Sequence changes in a 92-residue minibinder modelled against a Massilia siderophore-interacting FAD-binding domain protein

An exposed tryptophan, set in a loop between a strand edge and a flexible-looking C-terminal tail, is the most distinctive feature of the site considered here. It belongs to a siderophore-interacting FAD-binding domain protein from Massilia, a family associated with releasing iron from siderophores. The binder is a minibinder of 92 residues. All structures and binding effects described below come from computation; none has been measured.

Target sequence: MSESHIPTDIPALIPSIERVRHDLKIREVEVARIEQISPGFARITFKGAALSDFNSLSFDDHVKFMFDGPDGQQVRRDYTPRRFDRQACEVDLEFALHGHGGAAEWARNAQVGSKAIIGGPRGSMILPLVMDWHLLVGDASALPAVSRRLEELPPQARAQVVLLVDAADRRELATQANADVHWVASNDELLQALKDLPLHSGAGLAWGGGEASLMAQVRQLLIDKGLPRQAARISAYWKQGVADHHEHLD
Starting binder sequence: EDYYFHLDLNEPPDDDNAVLRELGADSFDHDFELLFSAFDLHMAANGREVTIANMLAFRDELLRLERERGPNFIDEFLEAERQRLKAEYRAR

Backbone model:
Amino acid sequence: MSESHIPTDIPALIPSIERVRHDLKIREVEVARIEQISPGFARITFKGAALSDFNSLSFDDHVKFMFDGPDGQQVRRDYTPRRFDRQACEVDLEFALHGHGGAAEWARNAQVGSKAIIGGPRGSMILPLVMDWHLLVGDASALPAVSRRLEELPPQARAQVVLLVDAADRRELATQANADVHWVASNDELLQALKDLPLHSGAGLAWGGGEASLMAQVRQLLIDKGLPRQAARISAYWKQGVADHHEHLD
Amino acid sequence: EDYYFHLDLNEPPDDDNAVLRELGADSFDHDFELLFSAFDLHMAANGREVTIANMLAFRDELLRLERERGPNFIDEFLEAERQRLKAEYRAR
């Protein structure tokens, strides 16, 4: 029994993640509705006939949001598909409004009928819902993803949530789960909150999304606390002071 | 300026990932970044602007070719772009 070709030391703590690939789709859309959900956030509902086969299986998914910028050059940014309805042919994206980035500016000036393109999602990484604990960490850029995850967690789930979001944009997040939400005001507070939170026993999953330098520190902190690499999914969603212009530097 | 993208920090770097990151391909699936690279090259080669209208025309042409050449065409197109970028990077 000890022989074998079955490793006897695989930790029971490693979550099983399913990967689903979707057809590559580039969809014409226009703004159907705009809702100001807080001073720094707008929910924009897009519509278009091509959305009749839209699918997104994970809160972790992103779409390519594309529009022609003021200089005529196409702008491309990743956004979380917050909600969608294939029968209505609609998808919601939530935009943080307080940046100088082209998509934030687009969202501040958007009107019903404003046109854009939504590409993808190309794939979904389906994270398990049944775990002994969940940790969700992020800044304002990840708030739509965290919101989507909290809505899908079952009532018995235990979740710790640490969110770096301006006070004016903080809000009750809908969930059935046993969730403790910790709002923080700075990178240092986020990192300190994570240092102070003990990891619960059993099989858990840590998820993070936000500014690249901060997320790198979050990832390292979780490693230092003893979390296996495979039990953490930490992604950079944006980077301070870097535009998406890598393709013209060479 | 602050910009939204997606980069999975759980994947270790390798040759393919390094090239794609330099090209702004910061998703682990990479397919849209390859599509954007091919589209931008096509526009530059034909003296055309990178616009929504031209992206839609490019999409429609790829879909026409897929109907003509078979259901694997888009994947083969993206793989060819991947190989072109790898060769270009290694020649620098």

The tryptophan is target Trp238. Beside it runs the strand from Ala232 to Ala236, and beyond it lies the tail from Val242 to Leu249. Elsewhere the target surface offers basic residues (Arg19, Arg21, Lys64, Arg76, Arg122, Arg233) and nonpolar patches around Leu24, Ile26, Met66 and Ile117. In the starting model, the binder's N-terminal loop, residues 3 to 10, lies along the strand edge, pairing backbone to backbone with Ala236 and Ile234 and placing Phe5 against Trp238. Binder helix 2 sets Phe32 and Phe36 among the nonpolar patches, and its acidic residues face the arginines. Helix 3 adds Ile52, Leu56 and Arg59. Each mutant below is compared with the parent sequence, meaning the best design up to that point.

The first mutant, D2P + V19F + N72G, changes three separate parts of the binder. Asp2, in the N-terminal loop, makes only slight contact with target Gly101, Trp238 and Gly241, while Val19 in helix 1 and Asn72 in a later loop have no steady target contact. The modelled interface improves, and this triple mutant becomes the parent sequence. Pro2 now rests against Trp238, whereas Phe19 and Gly72 still touch nothing on the target. Further away, binder His6 gains a hydrogen bond to the backbone of Asp60. Replacing an acidic side chain with a nonpolar one probably suits the indole surface, but the three mutations are not separated, so none can be credited alone.

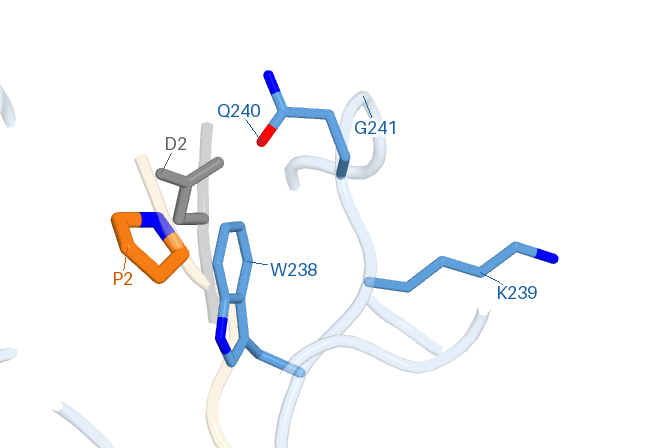
Close-up of D2P, with the old side chain in gray, the new one in orange and target residues Trp238, Lys239, Gln240 and Gly241 in blue. In every panel, a dashed line is a polar contact in that particular model; the text follows the consensus of the predictions, so the two can differ.

The next mutant carries H6Y. His6 sits in the middle of the N-terminal loop, where its side chain hydrogen-bonds to both the backbone and the side chain of target Asp60 and lies against His62 and Tyr237; its own backbone also bonds to Asp78. The mutant is expected to be a weaker binder, and the parent sequence is kept. Tyr6 retains only a slight contact with Ala236, and neighbouring Tyr4 loses its backbone pairing with Asp78. The larger tyrosine apparently cannot take over the polar role of the histidine in this pocket.

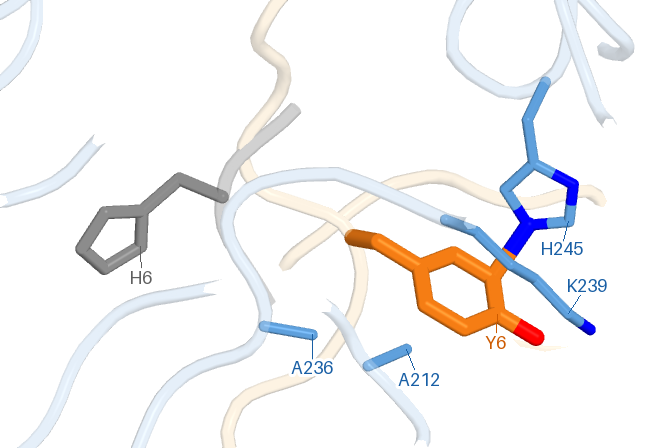
Close-up of H6Y, the old binder laid onto the new pose, with target residues Ala212, Ala236, Lys239 and His245.

E1M alters the first residue of the binder, where Glu1 lies against target Gly101. By the model this mutant is less likely to bind, so the parent sequence does not change. Met1 moves its contact to His100. Binder Asn10 gains contacts with Arg233 and the backbone of Ile234, but Ser27 and Phe28 lose theirs with Arg19, and Ile52 loses Lys115. Contacts are exchanged rather than simply lost, and they do not clearly explain the decline.

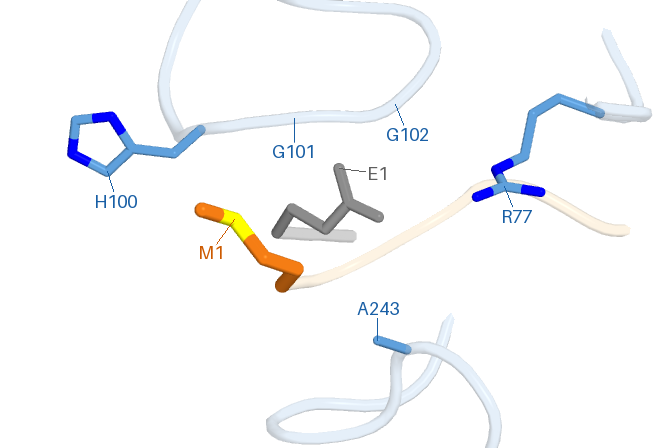
Close-up of E1M, with target residues Arg77, His100, Gly101, Gly102 and Ala243.

The mutant L9K + E49M + L56F again combines three sites. Leu9, near the end of the N-terminal loop, is buried against target Met215, Ile234 and Ser235 and pairs through its backbone with Ile234. Glu49 lightly touches Gly72 and Gln73, and Leu56 in helix 3 covers Glu28 and Ile117. The combination is predicted to be severely damaging, and the parent sequence stands. Lys9 keeps only a faint contact with Arg219 and loses the backbone pairing, while Met49 rests on Gly72 and Phe56 holds the same two residues as Leu56. A positive charge replacing a nonpolar side chain, close to an arginine, is a likely contributor, although the mutant does not isolate it.

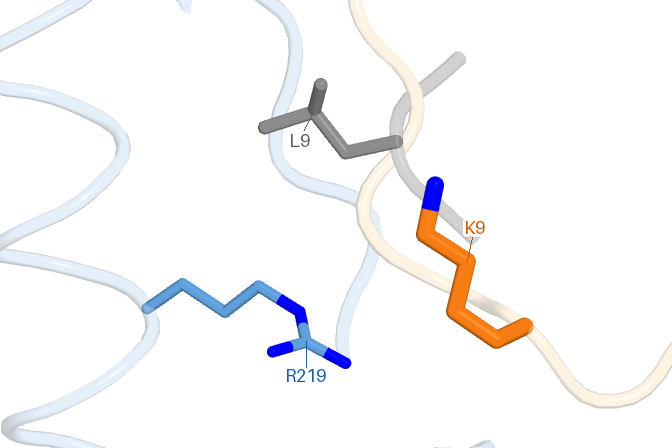
Close-up of L9K, the old binder laid onto the new pose, with target residue Arg219.

F77L lies in helix 4, at a position where Phe77 has no steady contact with the target. The modelled interaction gets stronger, and the mutation is carried into the parent sequence. Leu77 does not touch the target either. The differences appear at a distance: Tyr3 now pairs through its backbone with Val242 and also packs against it, and Phe5 reaches Leu249, while Asn10 loses a hydrogen bond to Arg219 and Phe28 leaves Met125. Any benefit is presumably indirect, and the contacts do not show how it arises.

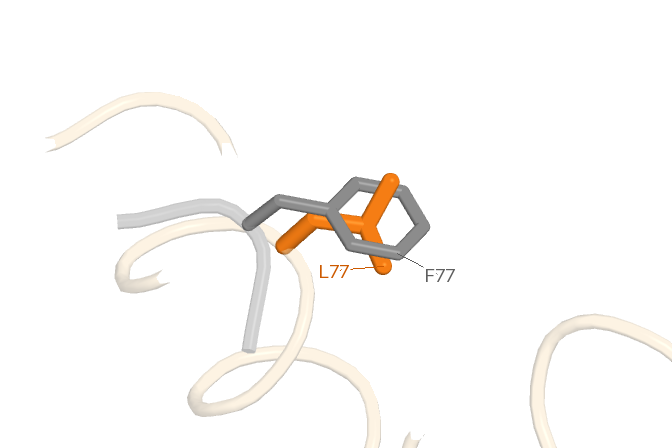
Close-up of F77L, where no target residue is close enough to be drawn.

In the N10S mutant, the altered residue closes the strand-binding segment of the loop. The side chain of Asn10 hydrogen-bonds to the backbone of target Arg229, Ala232 and Ile234, and it also lies against Arg233. The mutation is predicted to be tolerated, with essentially no change, and the parent sequence remains in place. Ser10 keeps the bonds to the backbone of Ala232 and Ile234 and adds a backbone pairing with Ile234, though it gives up Arg229 and Arg233. A small polar side chain seems sufficient here.

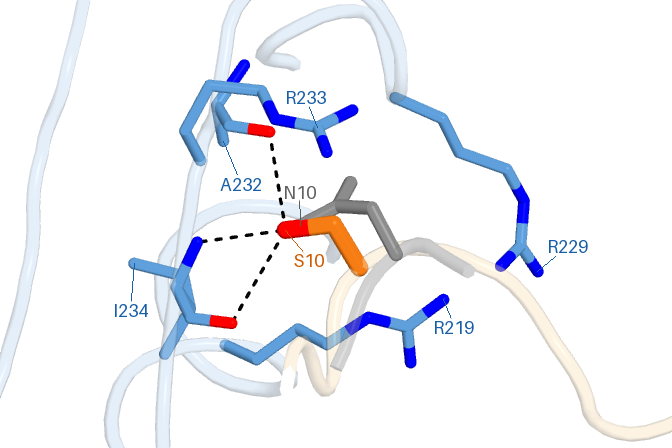
Close-up of N10S, with target residues Arg219, Arg229, Ala232, Arg233 and Ile234.

G24I replaces the glycine in the loop between binder helices 1 and 2, which makes only slight contact with target Leu249. The modelled interface deteriorates sharply, and the parent sequence is retained. Ile24 has no steady target contact, and Tyr3 loses its pairing with Val242 together with its contact with His245. Little is lost at the glycine itself, so the cause may be that a bulky side chain is poorly accommodated in this loop.

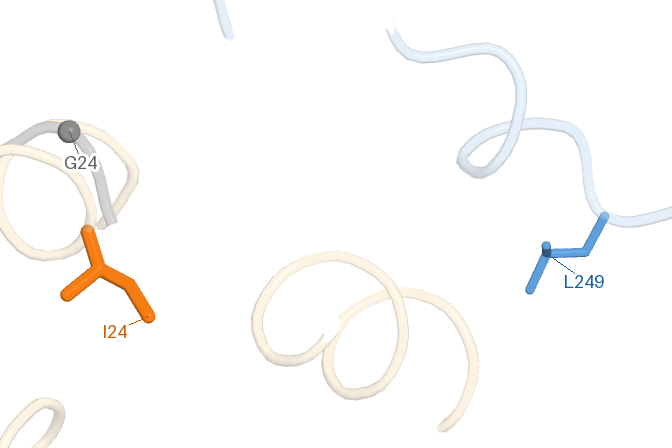
Close-up of G24I, with target residue Leu249.

R21L + G24R + S27N changes the same region more broadly. Arg21, at the end of helix 1, and Gly24 each lightly touch target Leu249, and Ser27, at the start of helix 2, hydrogen-bonds to Arg19. This mutant is expected to be a weaker binder, leaving the parent sequence unchanged. Leu21 and Asn27 have no steady target contact, and Arg24 comes near Lys239, which carries the same charge. Glu11 gains salt bridges with Arg19 and Arg233, but Tyr3 again loses contacts with the tail. The like charges may contribute, though the three effects cannot be separated.

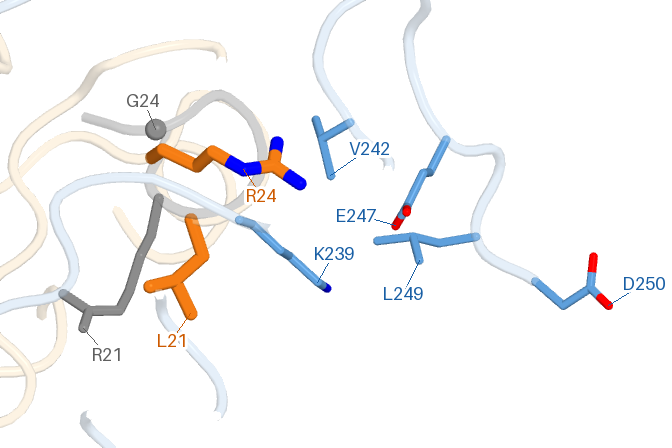
Close-up of G24R and R21L, with target residues Lys239, Val242, Glu247, Leu249 and Asp250.

The mutant Y4L + G24W + F28T removes two aromatic residues and adds another. Tyr4 packs against target Arg77, Tyr79, Ser141 and Trp238 and pairs through its backbone with Asp78; Gly24 has its slight contact with Leu249; Phe28 in helix 2 covers Arg19, Gly123 and Ser124. By the model, this combination is far less likely to bind, and the parent sequence is kept. The binder shifts its position on the target. Leu4 and Trp24 have no steady contact, and Thr28 only grazes Arg19, Arg21 and Arg122. The loss of aromatic surface at positions 4 and 28 probably matters, but how much each mutation contributes is unknown.

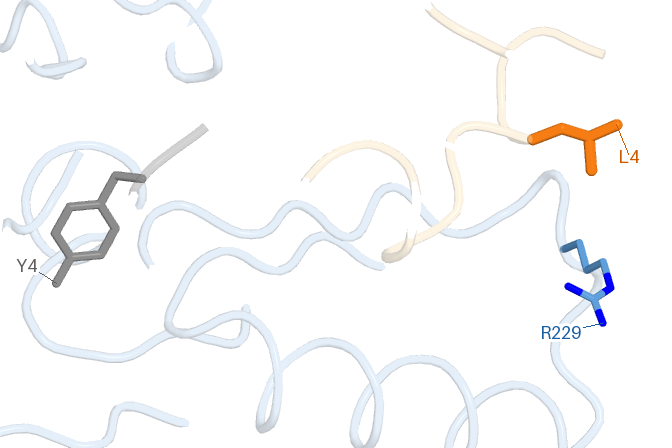
Close-up of Y4L, the old binder laid onto the new pose, with target residue Arg229.

R21Q tests the end of helix 1 alone, exchanging an arginine that lightly touches target Leu249 for an uncharged residue. The modelled interaction gets weaker, and the parent sequence does not change. Gln21 has no steady contact, Tyr3 loses Val242, and Phe5 loses Leu249, while Glu33 gains a salt bridge with Lys64. Losing a positive charge near a tail that contains acidic residues may be unfavourable, although no salt bridge from Arg21 is modelled in the parent.

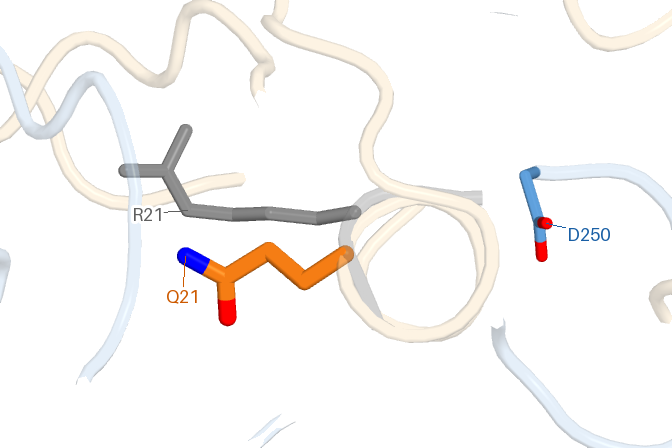
Close-up of R21Q, with target residue Asp250.

L9V + G24A + F39P touches the loop, the interhelix turn and helix 2. Leu9 packs against target Met215, Ile234 and Ser235 and pairs with the backbone of Ile234, Gly24 lightly meets Leu249, and Phe39 has slight contact with Gln74 and Arg76. The combination is predicted to be highly damaging, so the parent sequence stays. The model gives no reliable placement for the mutant, and its new contacts therefore cannot be described. Proline generally disrupts helices, which makes F39P a plausible contributor, but nothing here separates it from the other two.

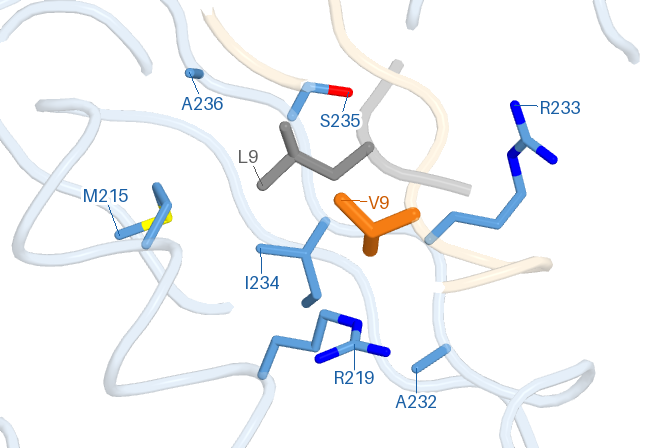
Close-up of L9V, with target residues Met215, Arg219, Ala232, Arg233, Ile234, Ser235 and Ala236.

N10Y returns to the asparagine whose side chain bonds to the backbone of target Arg229, Ala232 and Ile234. The mutant is expected to be a much weaker binder, and the parent sequence is preserved. Tyr10 has only faint contact with Arg219 and Arg229, and the backbone pairings of Tyr3 with Val242 and Tyr4 with Asp78 disappear. The large ring is probably too bulky for a place where a small polar side chain fits.

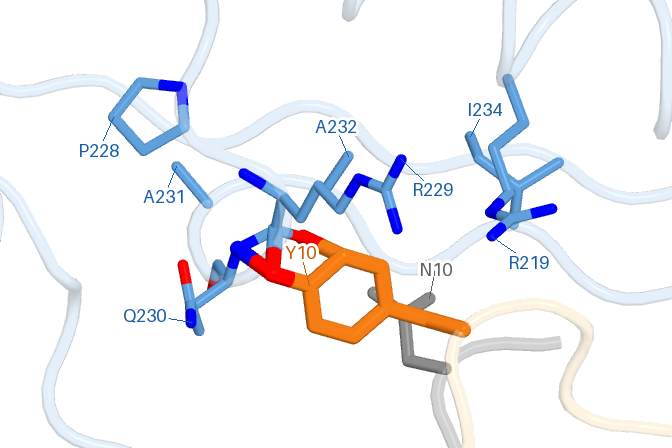
Close-up of N10Y, with target residues Arg219, Pro228, Arg229, Gln230, Ala231, Ala232 and Ile234.

P2R puts a long, positively charged side chain at the second position, where Pro2 rests on target Trp238. The effect is predicted to be neutral, and the parent sequence is not replaced. Arg2 still packs against Trp238, and its backbone gains a hydrogen bond to Arg77. Retaining contact with the indole probably explains why the change costs so little.

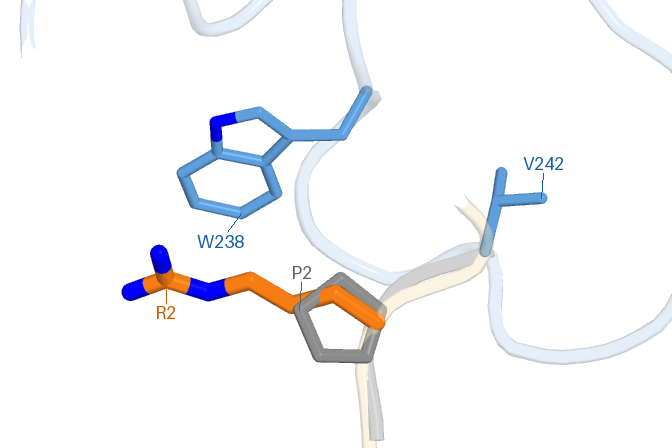
Close-up of P2R, with target residues Trp238 and Val242.

D8N + F32H + L56A trims the interface at three points. Asp8 forms salt bridges with target Arg19 and Arg233, Phe32 in helix 2 fills a pocket lined by Leu24, Ile26, Lys64, Gly119, Gly120 and Arg122, and Leu56 covers Glu28 and Ile117. The modelled interface deteriorates, and the parent sequence remains. Asn8 keeps only light contacts around Arg233, His32 gains a hydrogen bond to the backbone of Gly120 but loses Ile26, and Ala56 no longer reaches Ile117. Lost charge pairing and lost nonpolar surface both fit the result, in unknown proportions.

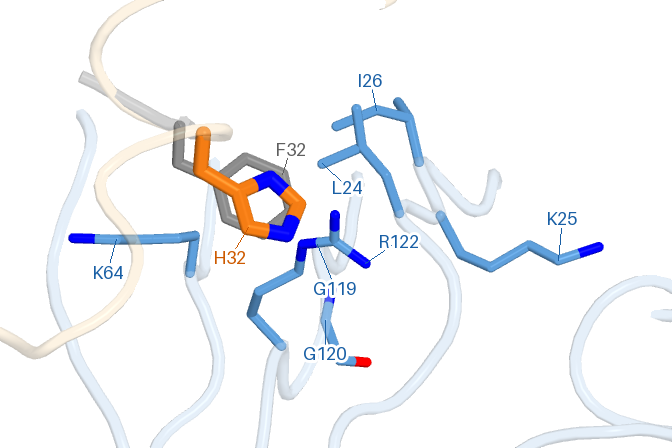
Close-up of F32H, with target residues Leu24, Lys25, Ile26, Lys64, Gly119, Gly120 and Arg122.

In Y3K + D31M + F32M, Tyr3 lies against target Arg77 and tail residues Val242 to His245, pairing with the backbone of Val242. Asp31 makes salt bridges with Arg21 and Arg122, and Phe32 fills the pocket just described. This mutant is predicted to be severely damaging, and the parent sequence is retained. Lys3 only skims Tyr237, Trp238 and Lys239; Met31 packs on Arg122 without a salt bridge; Met32 keeps Leu24, Ile26 and Gly119 but loses the rest. Removing an acid that faces two arginines is a likely part of the cause, along with the lost aromatic contacts.

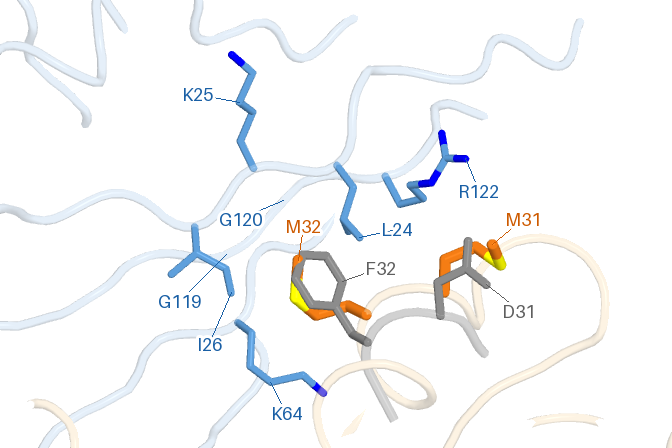
Close-up of F32M and D31M, with target residues Leu24, Lys25, Ile26, Lys64, Gly119, Gly120 and Arg122.

P2Y + I52K + R59L combines the second position with two sites in helix 3. Pro2 rests on target Trp238. Ile52 packs against Phe67, Asp68, Gln74, Lys115, Ala116 and Ile117, and Arg59 bonds through its side chain to the backbone of Ile26. The mutant is less likely to bind, by the model, and the parent sequence holds. Tyr2 keeps Trp238 and adds Gly99 and Gln240, but Lys52 loses Phe67, Gln74 and Lys115, and Leu59 loses the hydrogen bond while still touching Ile26. A charged lysine is probably a poor substitute for isoleucine in this mostly nonpolar patch, though the mutations are not tested apart.

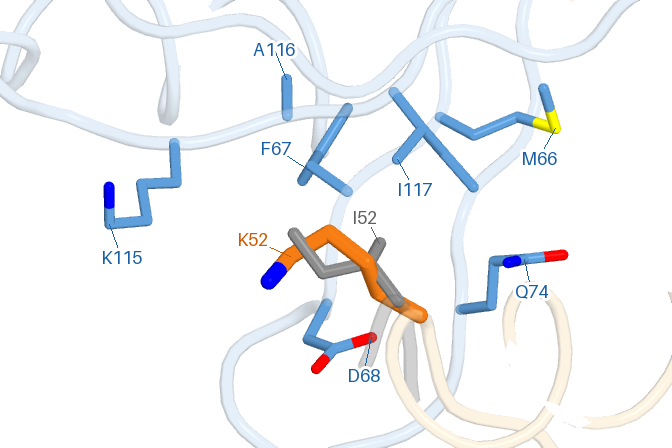
Close-up of I52K, with target residues Met66, Phe67, Asp68, Gln74, Lys115, Ala116 and Ile117.

L7K changes a loop residue whose only listed contact is a backbone pairing with target Ala236. The mutant is expected to be a weaker binder, and the parent sequence stays as it is. Lys7 keeps that pairing, while Tyr3 loses Val242 and Ala243, and Asn10 and Phe28 gain Arg219 and Met125 respectively. The direct contact is unchanged, so the contacts at position 7 do not explain the decline.

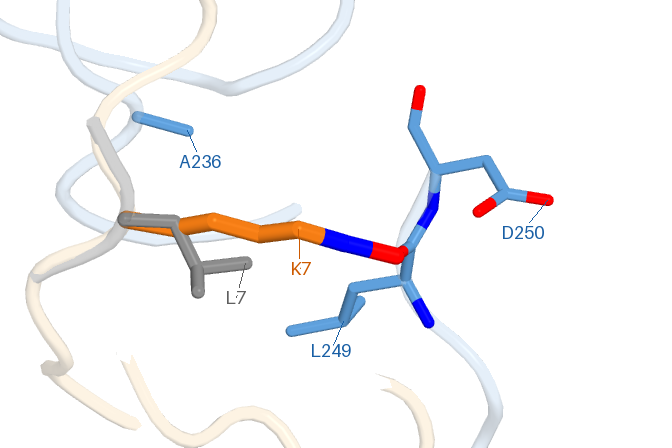
Close-up of L7K, with target residues Ala236, Leu249 and Asp250.

No further mutants are tested. The best design overall is the starting sequence with D2P, V19F, N72G and F77L, and it is predicted to be a far stronger binder than the start.

Final binder sequence: EPYYFHLDLNEPPDDDNAFLRELGADSFDHDFELLFSAFDLHMAANGREVTIANMLAFRDELLRLERERGPGFIDELLEAERQRLKAEYRAR

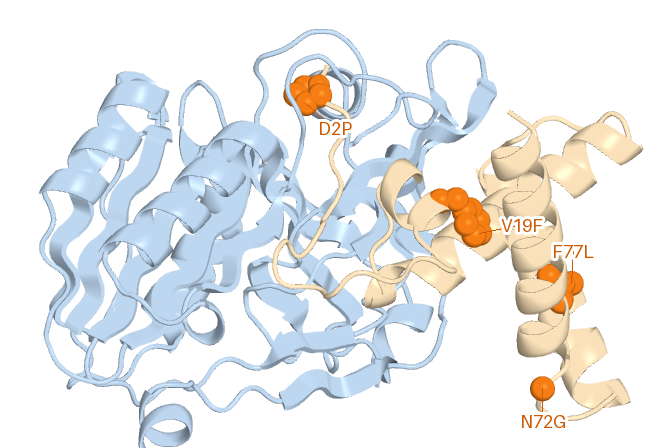
The whole final complex, with the target in pale blue, the binder in pale orange and the side chains that differ from the start as orange spheres.

Taken together, the predictions favor a binder that lays an extended loop along the target's Ala232 to Ala236 strand and anchors it with side chains of specific character. At position 2, a residue that can rest on Trp238 is favored: proline appears in the best design and arginine is equally acceptable, while tyrosine was seen only in a weaker combination. Aromatic residues at positions 3 and 4 serve the tail and the Arg77 to Tyr79 region, although their replacements were always tested with other changes. Histidine at position 6 is favored for its polar contacts with Asp60. Position 9 appears to need a nonpolar side chain of leucine's size, again with the doubt that comes from combined mutations. Position 10 favors a small polar residue, asparagine or serine, and not a large ring.

On the helices, the models favor acids at positions 8 (in the loop) and 31, facing the target's arginines, a full aromatic ring at position 32, and nonpolar residues at 52 and 56; all of these rest on combined mutants. Arginine at 21 and glycine at 24 are worth keeping, since every replacement tried there accompanies a weaker prediction, and R21Q and G24I do so alone. Lysine among the nonpolar contacts and bulk at the interhelix glycine are best avoided. Finally, F77L shows that a residue with no target contact can still shift the prediction, so positions away from the interface also deserve testing.